Substitutions in an antibody Fv against a Cohnella acetyltransferase

The target is a GCN5-related N-acetyl-transferase from Cohnella.

Target sequence: MSALYDNGTPEARPEEEIVAEREGNGYILRGVKGRIGQITYTMADADTWIIDHTSVDGEYRGRGLARQLLNFVVEDAREKGRKIIPSCSYALQQFQADPSLSDVWAEGDASRYSDSYSSNGVESR

Starting heavy chain (HC) and light chain (LC), each numbered sequentially: VH: EVQLQQSGAELVKPGASVKLSCKASGYTYTDYTDHWVKQRPGQGLEWIGLITASSGSTYYNEKFKTRATLTVDKSSSTAYMQLSSLTSEDSAVYYCARTDLDSDDSGFAVWGTGTTVTVSS VL: QIVLTQSPALMAASPGEKVTITCSVSSSVNNILFHWYQQKSETSPKPWIYGASNLASGVPIRFSGSGSGTSYSLTISSLEAEDAATYYCQQIYKFRWTFGGGTKLEIK

Co-folded model of the target and the binder:
Amino acid sequence: MSALYDNGTPEARPEEEIVAEREGNGYILRGVKGRIGQITYTMADADTWIIDHTSVDGEYRGRGLARQLLNFVVEDAREKGRKIIPSCSYALQQFQADPSLSDVWAEGDASRYSDSYSSNGVESR
Amino acid sequence: EVQLQQSGAELVKPGASVKLSCKASGYTYTDYTDHWVKQRPGQGLEWIGLITASSGSTYYNEKFKTRATLTVDKSSSTAYMQLSSLTSEDSAVYYCARTDLDSDDSGFAVWGTGTTVTVSS
Amino acid sequence: QIVLTQSPALMAASPGEKVTITCSVSSSVNNILFHWYQQKSETSPKPWIYGASNLASGVPIRFSGSGSGTSYSLTISSLEAEDAATYYCQQIYKFRWTFGGGTKLEIK
Repeated sequence: MSALYDNGTPEARPEEEIVAEREGNGYILRGVKGRIGQITYTMADADTWIIDHTSVDGEYRGRGLARQLLNFVVEDAREKGRKIIPSCSYALQQFQADPSLSDVWAEGDASRYSDSYSSNGVESR
Repeated sequence: EVQLQQSGAELVKPGASVKLSCKASGYTYTDYTDHWVKQRPGQGLEWIGLITASSGSTYYNEKFKTRATLTVDKSSSTAYMQLSSLTSEDSAVYYCARTDLDSDDSGFAVWGTGTTVTVSS
Repeated sequence: QIVLTQSPALMAASPGEKVTITCSVSSSVNNILFHWYQQKSETSPKPWIYGASNLASGVPIRFSGSGSGTSYSLTISSLEAEDAATYYCQQIYKFRWTFGGGTKLEIK
């Protein structure tokens, strides 16, 4: 056994706790190494939010964490009676693919999808 | 890796209903949408509708909205499509397909094996 | 209603030739929501190119995709016999997945 039990650190790392926190216009996810994900929005007007960034660190992807972040913002919008323009790639994909989000999707602005990645196309930066 | 196994071929009479199944096996996505697609012999692909597994929310192509019903059973990882009032125009191969909502690929990442439905008097 | 028009509907080419298949979209769409599928006779479609330009797993590097807005293309830099298939473009707009009519590619 090449690992030889490996006496480097006797303490086994426990199942990692991930905590969501409000931060400004948005939410962050915090793990043991610090921030591991975020979602942000800007207020386009009194009734409309633009989700402009969603990211989760690569090693944490595939666990539904980006959707949890989105759900926090969606529920806040529902409570406040706001509508959302999904401007980042992750949010756009979710709104396009999930009719349950249609109640908060800002209607009648087809042009908002044509340029969502023109200048800042990488959402994980 | 996810695999979508579809139910066997159906031979039915005009006016009948059919309920097709699509069972996922292997890795199961945490958040996903299942789609159904029709392909008549020698023809292209025609989207029927979707169901989002987490919410059960559906959306249908208007052409099929009055006759198609999509459901999911999350406990068995099986999606269903019931198609009623069948005519000869419904003779086709029907595919299920799945989009992984936690991926940057919004396309149909996995396709089912297809079910042939033949409507014959 | 968004319409995807593929051109050509049918073509034949010889091994080694460069092949380009086009897909026109009636309204501008976001290229991350634009995809291509390959379908061989008697089989299910396979994901081929996603987000206009990203090759799906296992797709040979002789394939490439490009485009934005209303104009998209799939290119095979040097045709091989195994590339004979029907290719479909697809886009997503407001809960609607729309396919092009397909381009059937045959080997001479």

The structures and binding effects described here, however plausible, are computed predictions and have not been measured.

Problem 1. With the starting design as the baseline, predict the outcome of HC D100T and LC K94G on complex formation.

Solution. Complex formation is predicted to be disfavoured, so the baseline stays. LC K94 lies against target W105 and hydrogen-bonds through its backbone to target Q96, while HC D100 has no steady partner on the target. The variant cannot be placed reliably. Glycine removes the side chain and may loosen the loop, but either substitution could be responsible.

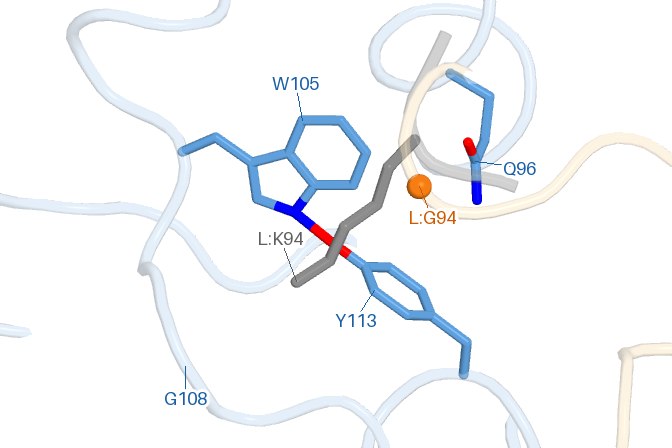
LC K94G near target Q96 and W105, overlaid on the baseline pose, with the old side chain gray, the new one orange and target residues blue. Dashes in these pictures mark polar contacts in a single prediction; the text goes by what most predictions agree on, which may be fewer bonds.

Problem 2. What is the expected effect of HC L101E, HC S103T and LC L33I on binding?

Solution. They are expected to diminish binding and are dropped. In the baseline, the HC L101 backbone hydrogen-bonds to target Q94, HC S103 grazes target Q93, and LC L33 rests on target L92 and Q96. The variant's position is uncertain, so its contacts are unknown. An extra charge in the already acidic HC loop, or branching close to the backbone, may fit poorly.

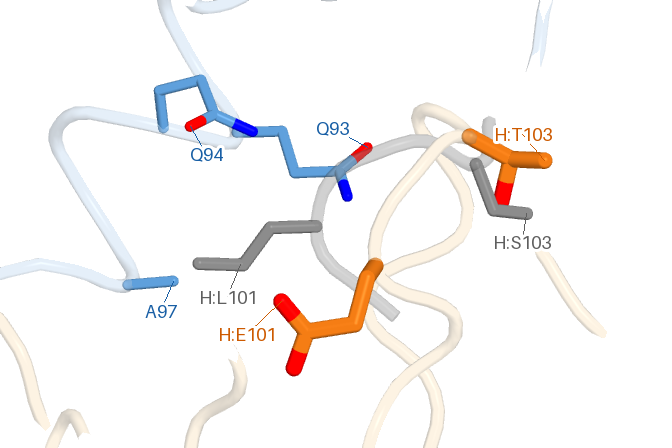
HC L101E and S103T, overlaid on the baseline pose, with target Q93, Q94 and A97.

Problem 3. Would HC T52V and LC F95Y strengthen the binder's modelled grip on the target?

Solution. Yes, predicted binding strengthens, and both enter the baseline. HC T52 only brushes target A97, D98 and P99, whereas the similarly shaped but nonpolar valine settles against target D98. LC Y95 keeps the aromatic packing on target Q96, D98, P99 and W105, gives up target S102, and adds a backbone-to-backbone hydrogen bond with target Q96. That bond does not use the new hydroxyl. Elsewhere, HC Y27 meets target A3 and HC D102 bonds to the backbone of target A66. This trial does not separate the two substitutions.

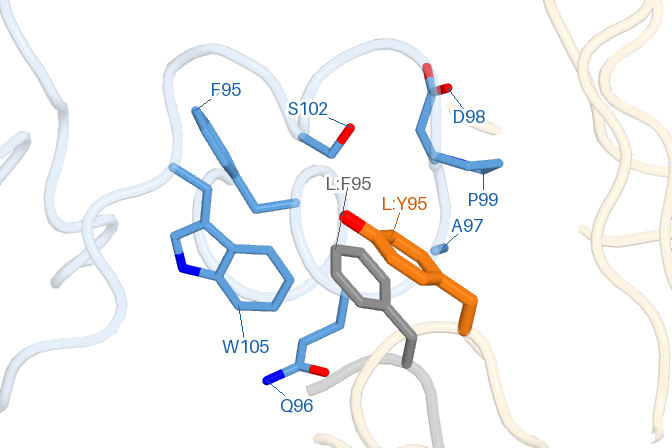
LC F95Y among target Q96, D98, P99, S102 and W105.

Problem 4. Predict how HC T33V, HC S57E and LC I32V affect complex formation.

Solution. Complex formation is predicted to be strongly favoured, and all three are carried forward. HC V33, like the threonine, hardly reaches target A97. The longer HC E57 lies against target P99, which serine only skims. The smaller LC V32 trades target S89 and L92 for target Q93.

HC Y27 loses target A3, but hydrogen bonds appear from HC D102 to the backbone of target L65, and from HC D104 to target S89 and the backbone of target Y90. Trimming LC I32 may make room for HC D104 beside target S89, though no single substitution can be credited.

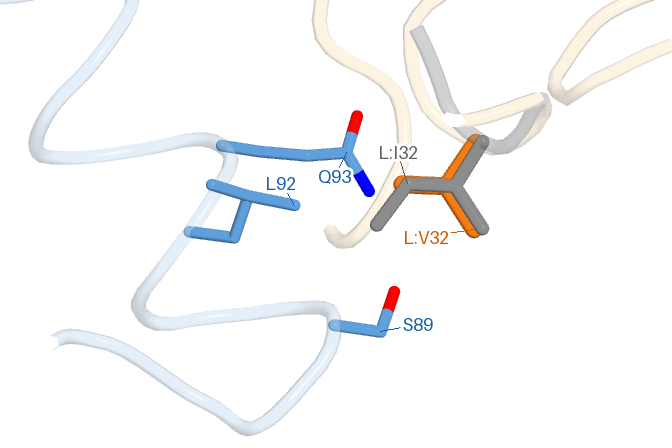
LC I32V beside target S89, L92 and Q93.

Problem 5. In brief, what should HC D104T, LC N30I and LC Y93A do to predicted binding?

Solution. They are expected to diminish it greatly, and the baseline stands. HC D104 hydrogen-bonds to target S89, Q93 and the Y90 backbone. LC N30 leans on target L92, and LC Y93 lightly touches target Q96 and E107. No dependable arrangement emerges for the variant. Threonine probably cannot reproduce the bonds of a carboxylate, although the LC substitutions may also contribute.

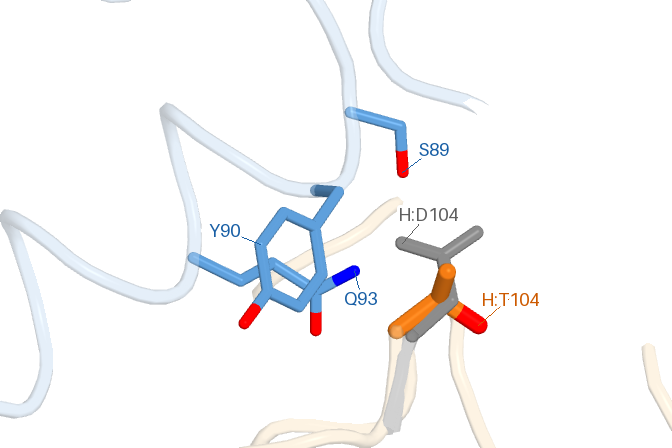
HC D104T, overlaid on the baseline pose, with target S89, Y90 and Q93.

Problem 6. Would HC S103G, HC D104P and LC Y95F tighten the predicted grip?

Solution. No, the predicted grip is much weaker, and none is kept. HC P104 retains a backbone bond to target Q93 but loses the aspartate's side-chain bonds. HC position 103 stays marginal, and LC F95 keeps the tyrosine's contacts while adding target S102. Target Q93 also loses a hydrogen bond from HC S106 and its contact with LC V32. The lost polar bonds are a likely cause, and adjacent glycine and proline may also reshape the loop.

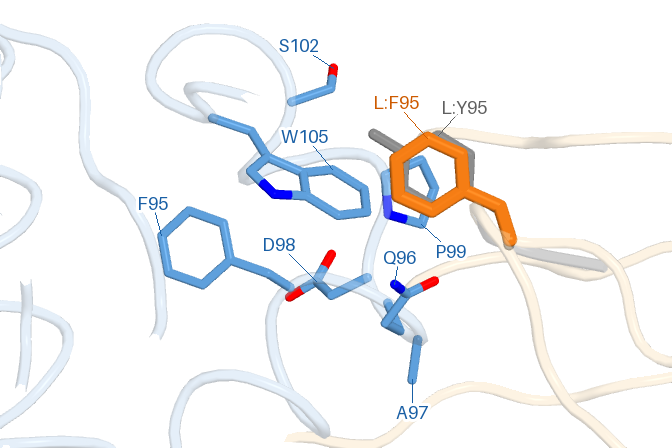
LC Y95F with target Q96, P99, S102 and W105.

Problem 7. Predict the outcome of LC N30G and LC Y95I on complex formation.

Solution. Complex formation is predicted to be strongly disfavoured, leaving the baseline unchanged. LC N30 contacts target L92, and LC Y95 spreads across target Q96, D98, P99 and W105. The variant has no trustworthy placement. A compact, branched isoleucine plausibly covers this patch less well than a flat ring, and glycine offers target L92 no side chain.

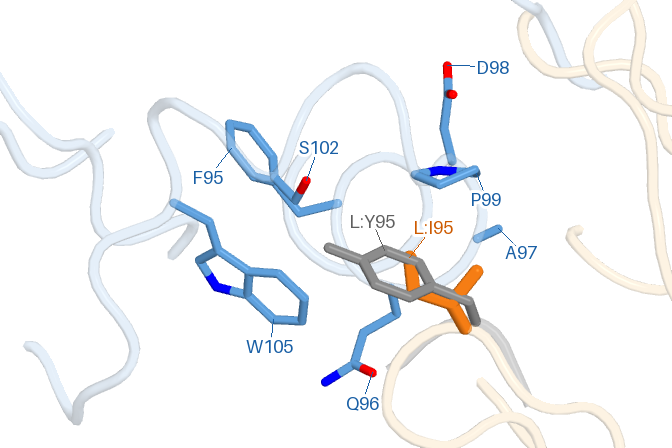
LC Y95I with target Q96, D98, P99 and W105.

Problem 8. What effect on binding is expected from HC L50N and HC S55K?

Solution. Binding is expected to fall sharply, so both are set aside. HC L50 sits against target P99, whereas asparagine makes no lasting contact. HC K55 packs against target S100, which serine scarcely reaches, but HC D104 loses its bonds to target S89 and Y90. A polar amide is probably a poorer partner than leucine for the proline ring, though the lysine may share the blame.

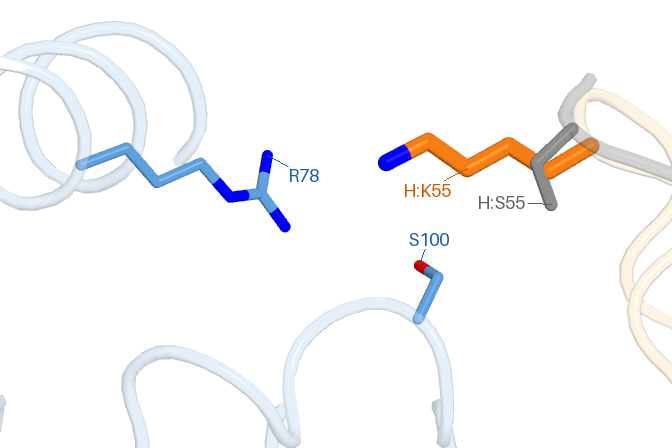
HC S55K with target R78 and S100.

Problem 9. Would HC L101F and LC L33F give a firmer modelled grip?

Solution. No, the modelled grip weakens greatly, and the baseline holds. HC L101 makes backbone bonds to target Y90 and Q94 and rests against the latter, while phenylalanine keeps only the bond to target Y90. LC F33 touches target L92, Q93 and Q96, as leucine does. The binder shifts, however, and HC V52 leaves target D98 and P99. One or both rings may be too bulky for the original fit.

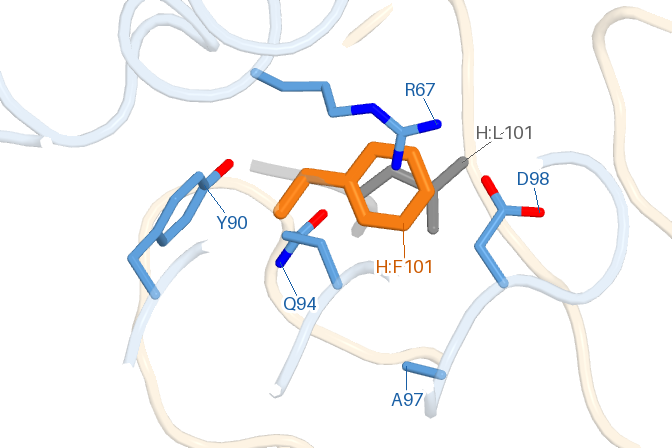
HC L101F among target R67, Y90, Q94, A97 and D98.

Problem 10. Predict how complex formation responds to HC L101F, HC D104L and LC V32I.

Solution. It is predicted to be strongly disfavoured, and the substitutions are discarded. HC F101 packs against target R67, Q94 and D98 but lacks the backbone bond to target Q94. HC L104 lies on target Y90 and keeps its backbone bond to target Q93, yet its side chain cannot hydrogen-bond. LC I32 returns from target Q93 to S89 and L92. The added packing apparently fails to repay the lost polar bonds.

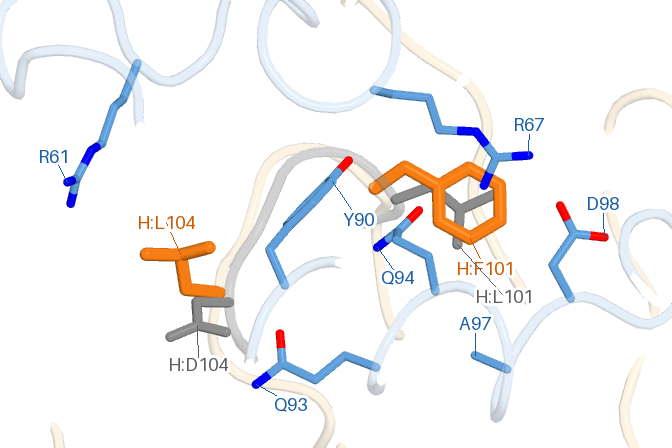
HC L101F and D104L with target R67, Y90, Q93, Q94 and D98.

Problem 11. Give a short answer: how are HC V52P and HC E57D expected to affect binding?

Solution. They are expected to diminish it greatly, and neither is kept. Local contacts do not explain this: HC P52 still meets target D98 and P99, and HC D57 keeps target P99 and adds S100. The whole binder moves, gaining a bond from HC S55 to target D98 but losing the one from HC L101 to target Y90. Proline's rigidity or aspartate's shorter reach may drive the shift.

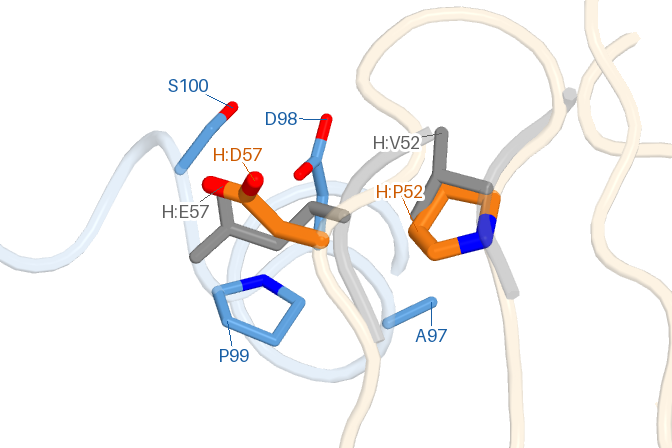
HC V52P and E57D near target D98, P99 and S100, with the baseline overlaid on the variant's pose.

Problem 12. Would HC L101F, LC Y93N and LC Y95F strengthen the computed grip?

Solution. No, the computed grip weakens, so the baseline remains. HC F101 spreads over target R67, Q94, A97 and D98, again without the backbone bond to target Q94. LC position 93 stays peripheral, and LC F95 preserves the ring's contacts and adds target S102. HC D102 loses its bond to the backbone of target A66. Here too, lost hydrogen bonds may outweigh broader packing.

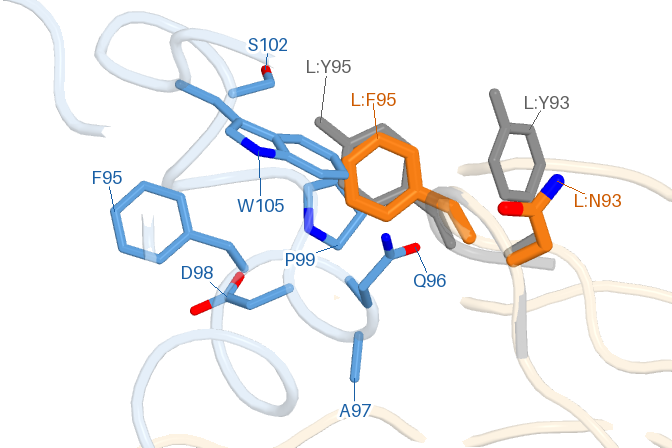
LC Y95F and Y93N with target Q96, P99, S102 and W105.

Problem 13. Predict the outcome of HC L101I and HC S103G on complex formation.

Solution. Complex formation is predicted to be strongly disfavoured, and both are dropped. HC I101 keeps the backbone bond to target Y90 but loses target Q94 altogether. HC G103, like serine, only skirts the target. HC D104 loses its bond to target S89, and HC D102 swaps the backbone of target R67 for that of R63. Isoleucine's branching or glycine's flexibility may disturb the loop that positions both aspartates.

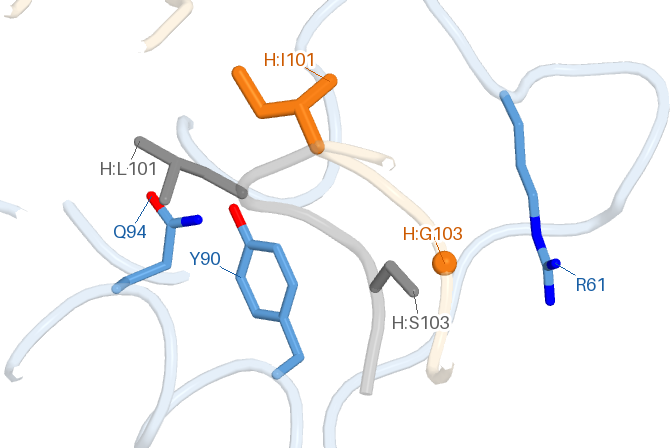
HC L101I and S103G near target R61, Y90 and Q94, with the baseline overlaid on the variant's pose.

Problem 14. What is the expected effect of LC L33I and LC Y95R on binding?

Solution. Binding is expected to drop steeply, and the baseline stays. LC I33 leaves target L92, Q93 and Q96 and only grazes target P86 and S87. LC R95 still engages target Q96 and forms a salt bridge with target D115, but abandons target D98, P99 and W105. The binder shifts, and HC Y29, T30 and V52 lose contacts too. The new charge pair seems a poor exchange for that packing.

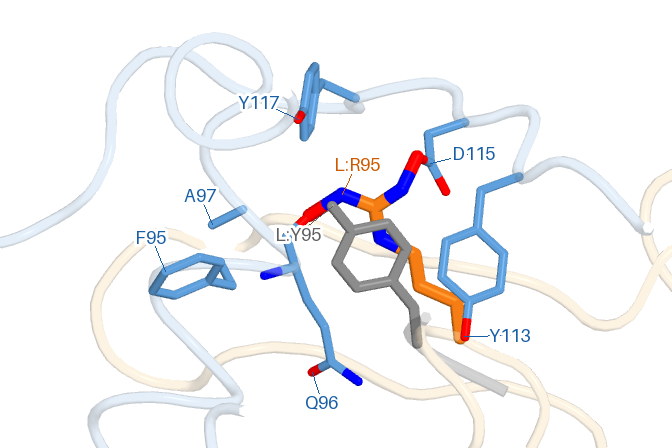
LC Y95R near target Q96 and D115, with the baseline overlaid on the variant's pose.

The best design overall comes from trial 4. It carries HC T33V, T52V and S57E with LC I32V and F95Y, has a confidently modelled interface, and is predicted to bind far better than the start.

Final sequence: VH: EVQLQQSGAELVKPGASVKLSCKASGYTYTDYVDHWVKQRPGQGLEWIGLIVASSGETYYNEKFKTRATLTVDKSSSTAYMQLSSLTSEDSAVYYCARTDLDSDDSGFAVWGTGTTVTVSS VL: QIVLTQSPALMAASPGEKVTITCSVSSSVNNVLFHWYQQKSETSPKPWIYGASNLASGVPIRFSGSGSGTSYSLTISSLEAEDAATYYCQQIYKYRWTFGGGTKLEIK

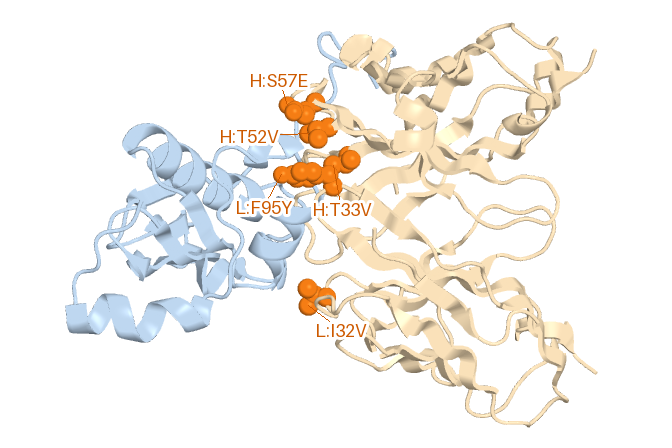
The final complex, with the target pale blue, the binder pale orange and the substituted side chains as orange spheres.

The predictions favour small hydrogen-bond acceptors in the third HC binding loop. HC D102 bonds to the backbone of target G62 and G64 through R67, where a loop enters a helix and exposed amides typically suit a carboxylate. HC D104 engages target S89, Y90 and Q93, with HC S106 also bonding to the last. Leucine is preferred at HC 101, against target Q94.

Around target P99, they favour nonpolar HC L50 and V52 and the long side chain of HC E57. An aromatic ring at LC 95, tyrosine in the best design, covers target Q96, D98, P99 and W105, while LC K94 pairs with target E107. Modest aliphatic side chains, LC V32 and L33, suit the helix face bearing target L92, Q93 and Q96.

The predictions argue against replacing HC D104 or L101, removing the ring at LC 95, and putting glycine or proline into the contacting loops. Each warning is an inference, since every trial combines substitutions.